Side-chain swaps in a minibinder against a restriction endonuclease

The target was a restriction endonuclease from Streptomycetaceae.

Target sequence: MPTSGPLIAGEVSLPEVMARLRHDRPVFHSEADLQHSFARVLWELAPEVSSRLEVRQDVPDTTGRRYLDLLCIGPSARTAIEFKYRTAKWTGTAGPDQEQYALRSHSAADLARLGFVSDIARLERFGNRPDQNGLALLITNEAGLWLPSKQNDTRDREFRLHEGRTLPNRLLWGGGDYPRNTRTLHGAYTLNWQPYSLQDGPGGEFRYLAVVTDPVPVPDLTTRP

Starting minibinder sequence: MKKFKNIQEMIDYGEKVLKKKFSPKAYKAFRRSARRMRKFGVSRRDFYLFLLDFINFLRRARR

Here is the predicted structure of the unmutated complex.
Amino acid sequence: MPTSGPLIAGEVSLPEVMARLRHDRPVFHSEADLQHSFARVLWELAPEVSSRLEVRQDVPDTTGRRYLDLLCIGPSARTAIEFKYRTAKWTGTAGPDQEQYALRSHSAADLARLGFVSDIARLERFGNRPDQNGLALLITNEAGLWLPSKQNDTRDREFRLHEGRTLPNRLLWGGGDYPRNTRTLHGAYTLNWQPYSLQDGPGGEFRYLAVVTDPVPVPDLTTRP
Amino acid sequence: MKKFKNIQEMIDYGEKVLKKKFSPKAYKAFRRSARRMRKFGVSRRDFYLFLLDFINFLRRARR
Repeated sequence: MPTSGPLIAGEVSLPEVMARLRHDRPVFHSEADLQHSFARVLWELAPEVSSRLEVRQDVPDTTGRRYLDLLCIGPSARTAIEFKYRTAKWTGTAGPDQEQYALRSHSAADLARLGFVSDIARLERFGNRPDQNGLALLITNEAGLWLPSKQNDTRDREFRLHEGRTLPNRLLWGGGDYPRNTRTLHGAYTLNWQPYSLQDGPGGEFRYLAVVTDPVPVPDLTTRP
Repeated sequence: MKKFKNIQEMIDYGEKVLKKKFSPKAYKAFRRSARRMRKFGVSRRDFYLFLLDFINFLRRARR
């Protein structure tokens, strides 16, 4: 069954969740902090939606990970969510509680690109239920993730996440030299980054990237392609 | 940036776009979100970002 675009578990829109999340938590201490905060906001907006963290999945993924970060269960639909929080160095005070932050550079932007594409691929496989869509959500202040790369000859050249890119259906790491990192996507995904928050100083611009995957139909064993 | 004088103008615009171009389900979801955001007291800037995100996600999904 088709999903309703930006709805989480059929009940609340992602843009509304992000607006409330941005208001309460313009910066996070960690990915776990993001996941917890997201689930809290979801509960406040739509108490009929249940949240389950770190749900074991029967379908293996290509990255070896077996746990889904968050499963949102509503009365008529479900949303499976994979989170990424990637930081460049930033020090400052943020949010309604005026908390102090000292974010470190995560480095390895190439692995961040691989990881996000891997999340999309995993969510397509987890979405083999007609009532379940997927959401890959990345929040970051690493501008190099949304800007075009100046270098065309890197291992991750097929995994770019810059604004406006449409991901190919097959992505090769190092031009195929690392076959374990090949990813296959069934959907068509054009990437559009959205503002998240703006803090003072270098590294203060946060954006998010969200990719929604549709459920994959269950194969009919009598008509296999 | 598209000009809007206040949140009500943003709501009117969103309702107009969604009623004409998208499903009744998307329209209802937008209205629910807009109601909750006004009750919460979000800033004009945050509502603007919500409006853009909502419409852009739907336009990308329709392709």

All structures and effects on binding described here came from computed models of the complex, and none was measured.

The first design made the swap F57E in helix 3 of the starting binder, which served as the initial baseline. Carrying it, the binder was predicted to bind far worse. F57 had rested against the target's P6, L14, P15 and A210, and with glutamate there the binder could not be placed reliably. That patch is nonpolar, so it probably offered nothing to offset the cost of burying a charge. F57 was retained.

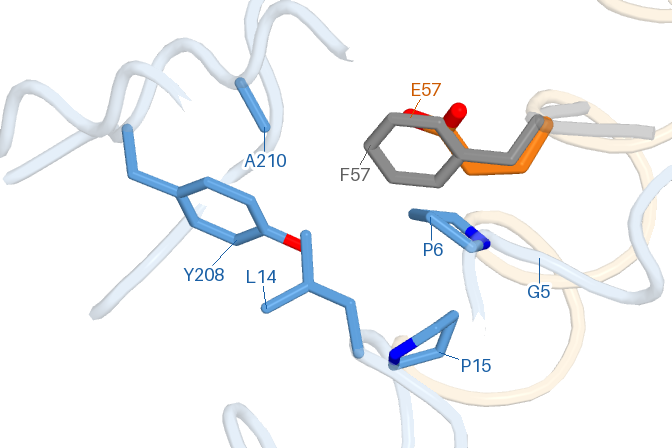
F57E near target P6, L14, P15 and A210, with the old side chain in gray, the new one in orange and target residues in blue. In every panel, a dashed line is a polar contact in that particular model; the text follows the consensus of the predictions, so the two can differ.

S33R/F40S, a pair of swaps in helix 2, amounted to a large loss for predicted binding. S33 had formed hydrogen bonds to target S13 and E16, while F40 had lain against target R20 and H23. The variant had no dependable binding mode. Arginine may have crowded a site suited to a small polar group, and serine may have left the ring's footprint uncovered, but this design could not separate the effects.

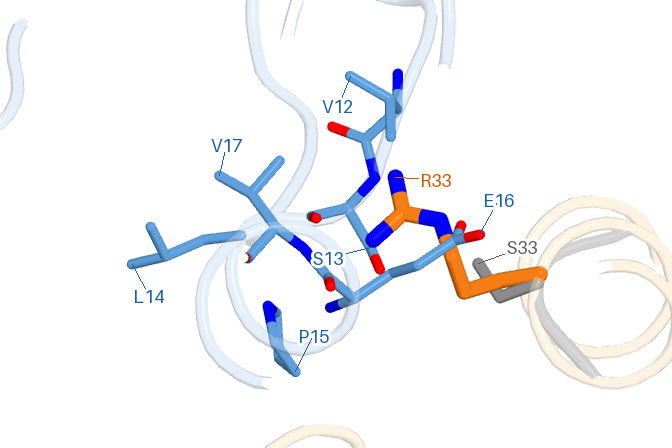
S33R, with the variant laid onto the earlier design's pose, near target S13, P15 and E16.

The R62S variant was expected to bind on par with the baseline. R62, near the end of helix 3, had no lasting contact with the target, and neither did serine. Elsewhere, binder K25 lost its contact with target L7 at no evident cost. The swap was not carried forward.

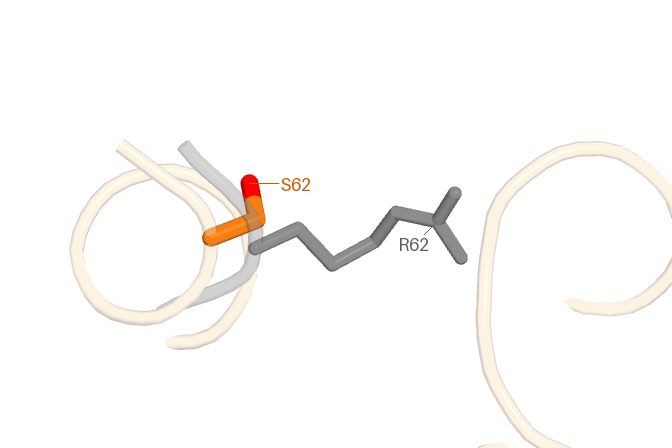
R62S, with no target residue close enough to be drawn.

Against the baseline, L49V in helix 3 lost on predicted binding. Leucine had touched both R22 and P195 of the target, whereas valine reached only P195. Valine is also hydrophobic, but it is shorter and branches nearer the backbone, so it was probably unable to span the two residues. L49 stayed.

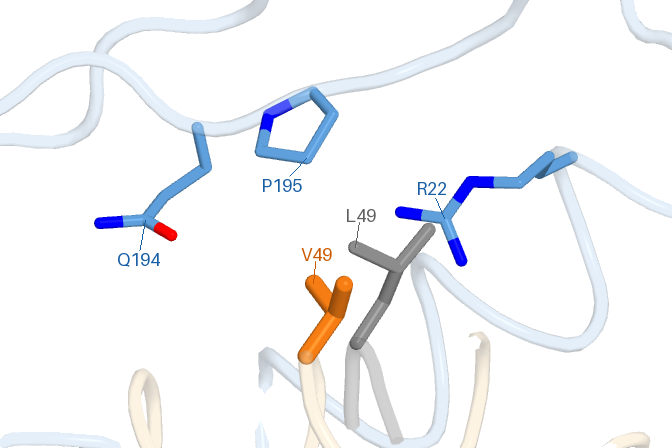
L49V beside target R22, Q194 and P195.

Modelled binding after K28A remained comparable to the baseline. Neither lysine nor alanine at this helix 2 position engaged the target consistently, so removing the long, charged side chain apparently took nothing from the interface. The baseline was unchanged.

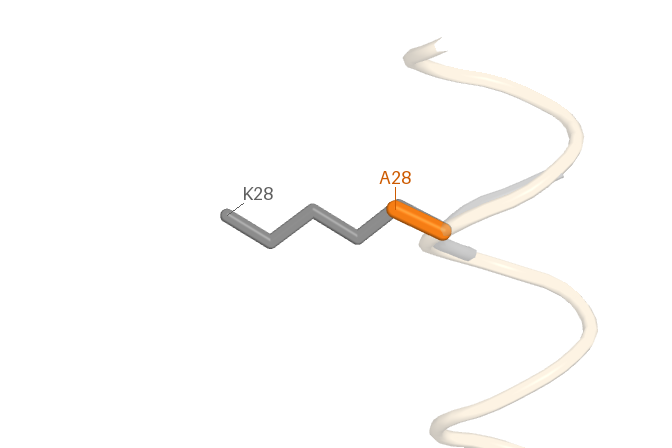
K28A, with no target residue near enough to show.

Applied to helix 2, M37L was predicted to be beneficial for binding. Methionine had touched only target E16. Leucine kept that contact and added target A19 and R20, although binder K25 came away from target L7. The branched side chain probably fitted more snugly against this target helix, where alanine and the carbon stems of charged residues provide nonpolar surface. This design became the baseline.

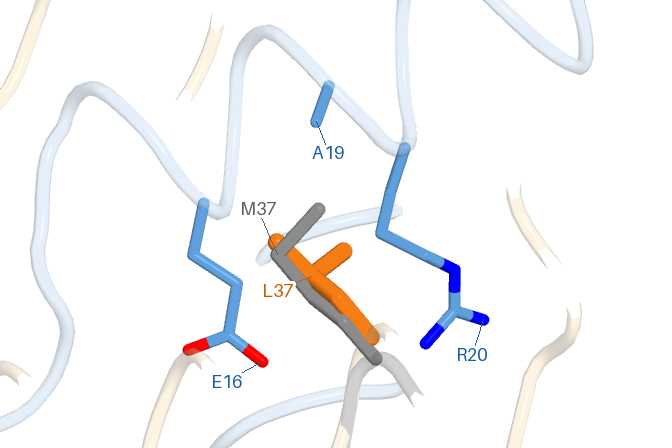
M37L beside target E16, A19 and R20.

Carrying F40A, the binder was predicted to bind far worse than the new baseline. Alanine only grazed target R20 and H23, which the phenyl ring had covered, and binder L37 also lost its contact with R20. The ring therefore seemed both to supply contact surface and to support its neighbour's packing. The swap was discarded.

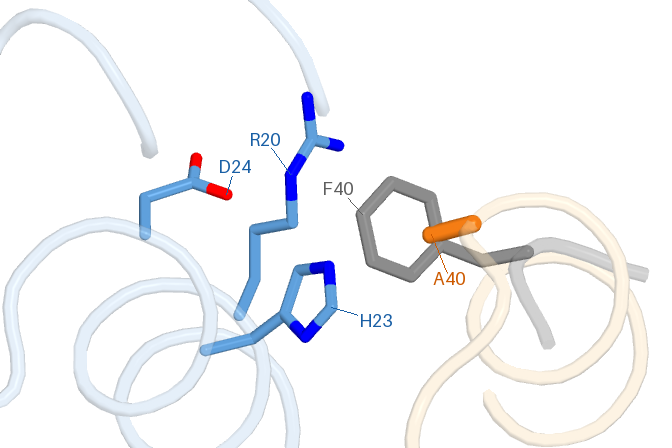
F40A near target R20, H23 and D24.

D53G, in helix 3, came out as a loss for predicted binding. In the baseline, D53 lay against target P15, Q194 and Y208, with a salt bridge to target R22 and a hydrogen bond to Y208. Glycine left only faint contact with P15 and Q194. The missing polar bonds were a likely cause, and glycine's flexibility may also have loosened the helix. The baseline stood.

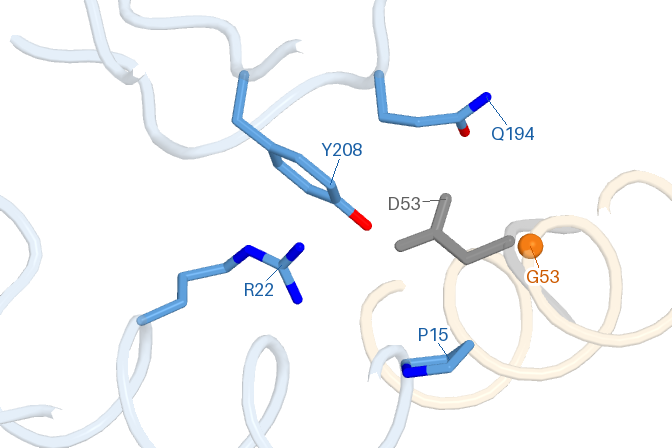
D53G among target P15, R22, Q194 and Y208.

The D46E/F50N variant, altered twice in helix 3, was expected to show much weaker binding than the baseline. D46 had only brushed target R22, whereas F50 had pressed against target P15 and E16. No trustworthy arrangement of the complex emerged. Trading an interface ring for a small polar amide was the more plausible cause, but neither swap was tested alone, and neither was kept.

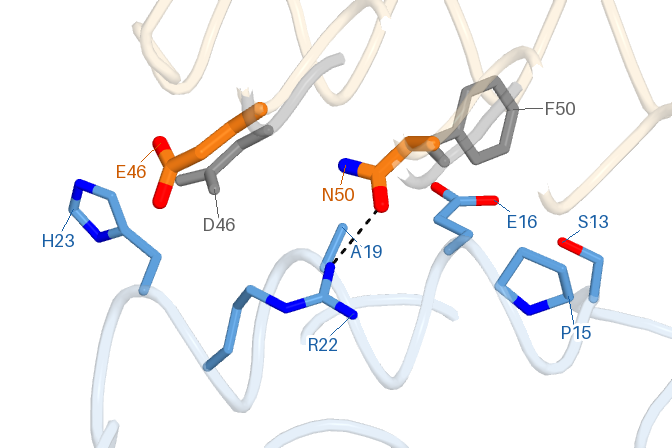
D46E/F50N near target P15, E16, A19 and R22.

Against the baseline, F40A/D53G lost heavily on predicted binding. The binder shifted on the target: A40 met target R20 but not H23, and G53 merely skimmed target P15 and Q194, without the aspartate's polar bonds. Binder D46 gained a contact with target R22, evidently too little to compensate. Each swap had been unfavorable alone, and the pair was also set aside.

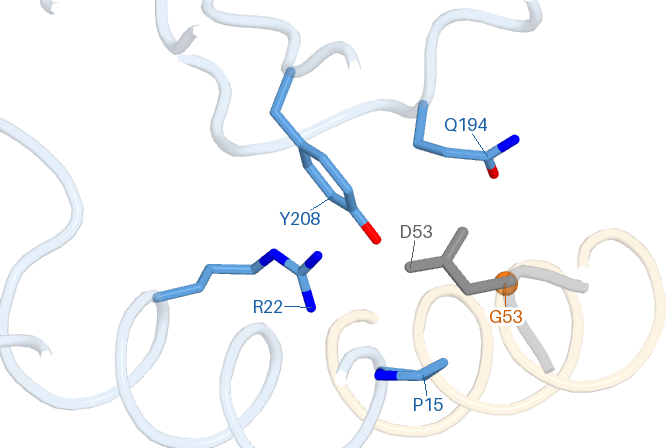
The D53G swap of F40A/D53G, with target P15, R22, Q194 and Y208.

Modelled binding deteriorated sharply after F40P. The ring that had lain on target R20 and H23 was gone, and the binder's position became uncertain. Proline lacks the backbone amide hydrogen used in helical hydrogen bonding, so it may have distorted helix 2 as well, although the alanine result suggested that losing the ring was damaging enough. F40 stayed.

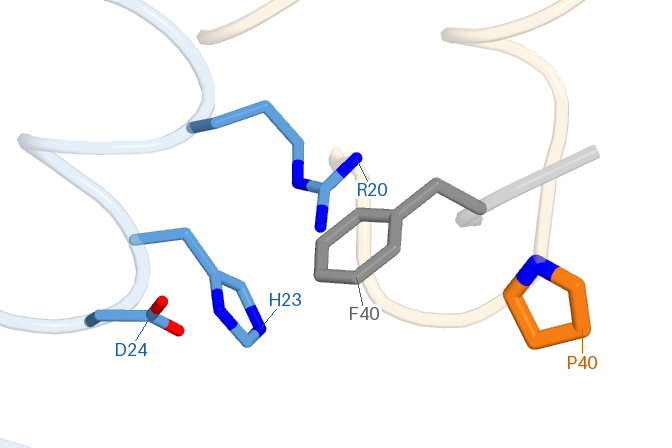
F40P, with the variant laid onto the earlier design's pose, near target R20, H23 and D24.

At the same position, F40W was predicted to be neutral for binding. Tryptophan covered target R20 and H23 as phenylalanine had, and binder R32 gained a hydrogen bond to the backbone of target E11. Taken with the alanine and proline designs, this suggested that the site needed a broad aromatic face but gained nothing from a larger one. The baseline kept phenylalanine.

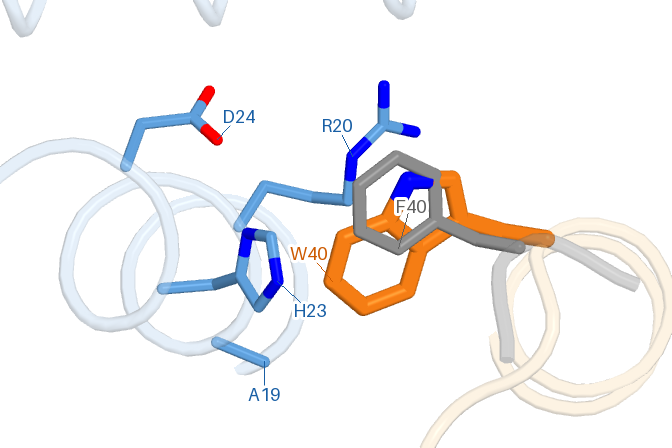
F40W beside target A19, R20, H23 and D24.

Carrying K25L in helix 2, the binder was predicted to bind like the baseline. The lysine had made only glancing contact with target S4 and L7, and leucine found no steady partner. A more hydrophobic side chain presumably offered little where it did not settle against the target, and it was not adopted.

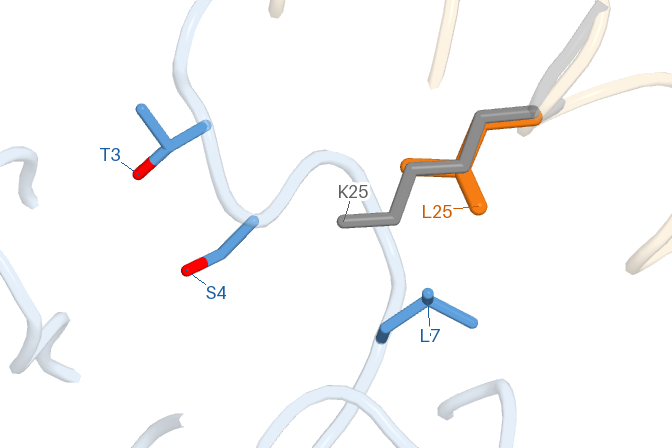
K25L near target T3, S4 and L7.

D53F amounted to a large loss for predicted binding. The new ring touched target L14, P15, Q194 and Y208, but could form neither the salt bridge to target R22 nor the hydrogen bond to Y208. Meanwhile, binder F57, a helical turn away, lost its contacts with target L14, P15 and A210. The two rings may have competed for the same nonpolar patch, so that added bulk displaced existing packing. The swap was rejected.

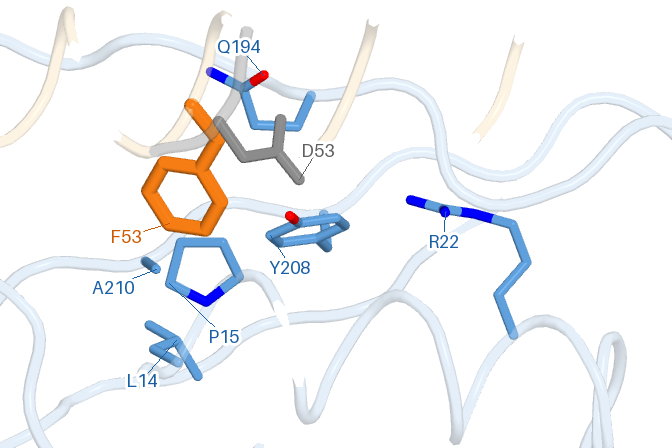
D53F among target L14, P15, R22, Q194, Y208 and A210.

The D53E variant was expected to show stronger binding than the baseline. Glutamate preserved the contacts with target P15, Q194 and Y208, the salt bridge to target R22 and the hydrogen bond to Y208. Since the partners were the same, the contacts alone did not explain the gain. Possibly the extra methylene let the carboxylate reach them with less strain. D53E joined M37L in the baseline.

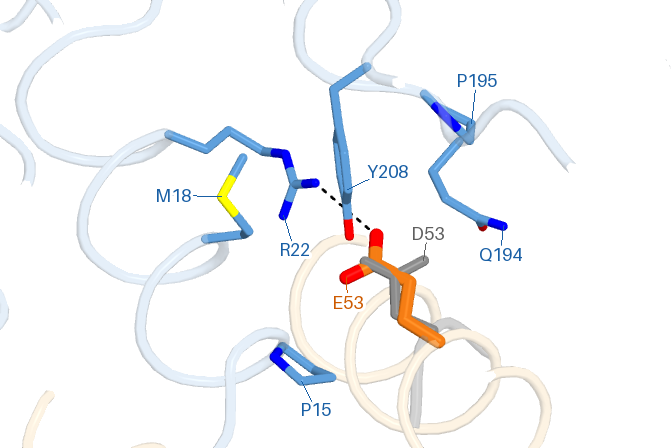
D53E among target P15, R22, Q194 and Y208.

Against that baseline, L58A/R60Q in helix 3 won on predicted binding. L58 had leaned on target P6, whereas alanine only grazed target G5. Glutamine at position 60 kept the hydrogen bond that arginine had made to target N192. These contacts gave no clear reason for the improvement. Reduced bulk or charge may have helped the end of the helix settle, but neither swap could be credited alone. Both were carried forward.

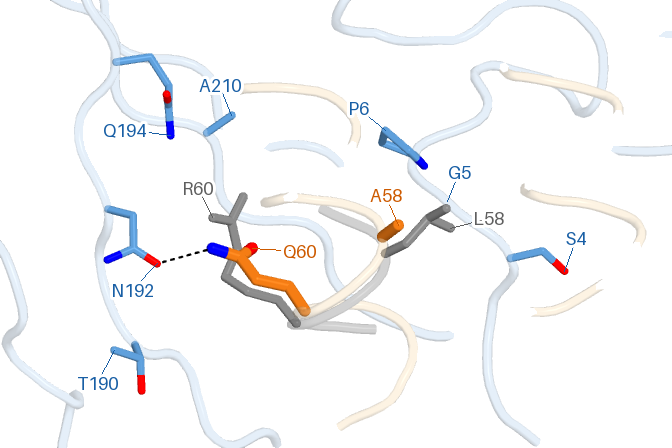
L58A/R60Q near target G5, P6 and N192.

Modelled binding remained comparable when R62S was made in this updated baseline. The arginine had only brushed target T3, and serine had no persistent contact. As in the starting binder, the position seemed to contribute little to the interface, and R62 was left in place.

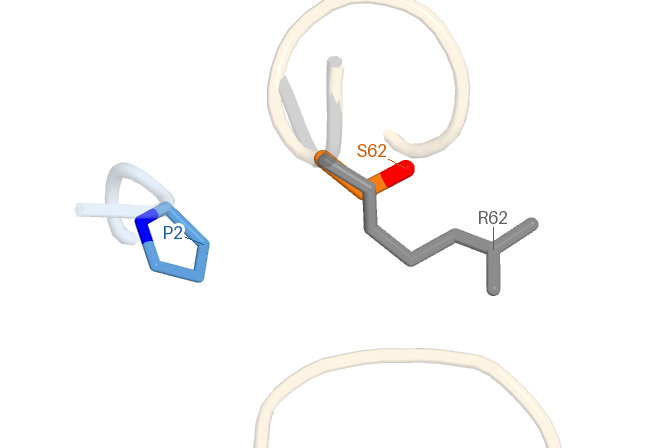
R62S near target P2.

The best design overall was M37L/D53E/L58A/R60Q. It was predicted to bind far better than the starting binder, and its interface was modelled with confidence.

Final sequence: MKKFKNIQEMIDYGEKVLKKKFSPKAYKAFRRSARRLRKFGVSRRDFYLFLLEFINFARQARR

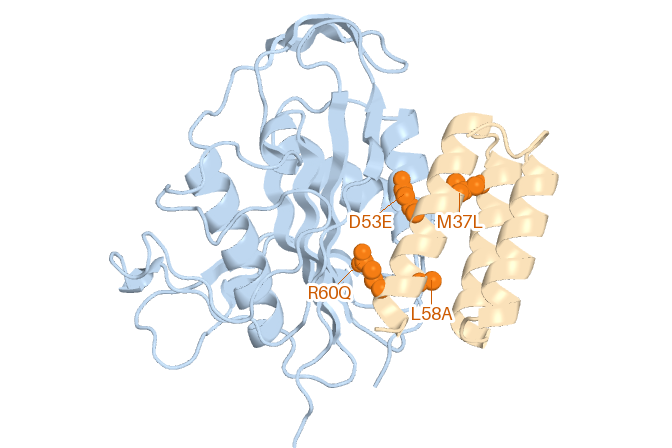
The whole final complex, with the target in pale blue, the binder in pale orange and the side chains that differ from the start as orange spheres.

The predictions favored a binder that covered the target's nonpolar surface around P15 with aromatic rings from helix 3. In the final design, binder F57 lay against target P6, L14, P15, Y208 and A210, with binder F50 and F54 also meeting P15. Beside them, position 53 favored an acid able to bond with target R22 and Y208, glutamate more than aspartate. Position 49 did better with leucine than valine, apparently for its reach to target R22, and either glutamine or arginine at position 60 supplied a hydrogen bond to target N192.

On helix 2, the predictions favored leucine at position 37, against target E16, A19 and R20, and phenylalanine or tryptophan at position 40, over target R20 and H23. Binder S33 and R36 provided polar partners for target E16, although neither was varied alone. Swaps at binder positions 25, 28 and 62 made little difference. The changes to avoid, by these predictions, were an acid at position 57, loss of the ring at 40, a shorter side chain at 49, and glycine or a bulky ring at 53, along with the pairs S33R/F40S and D46E/F50N.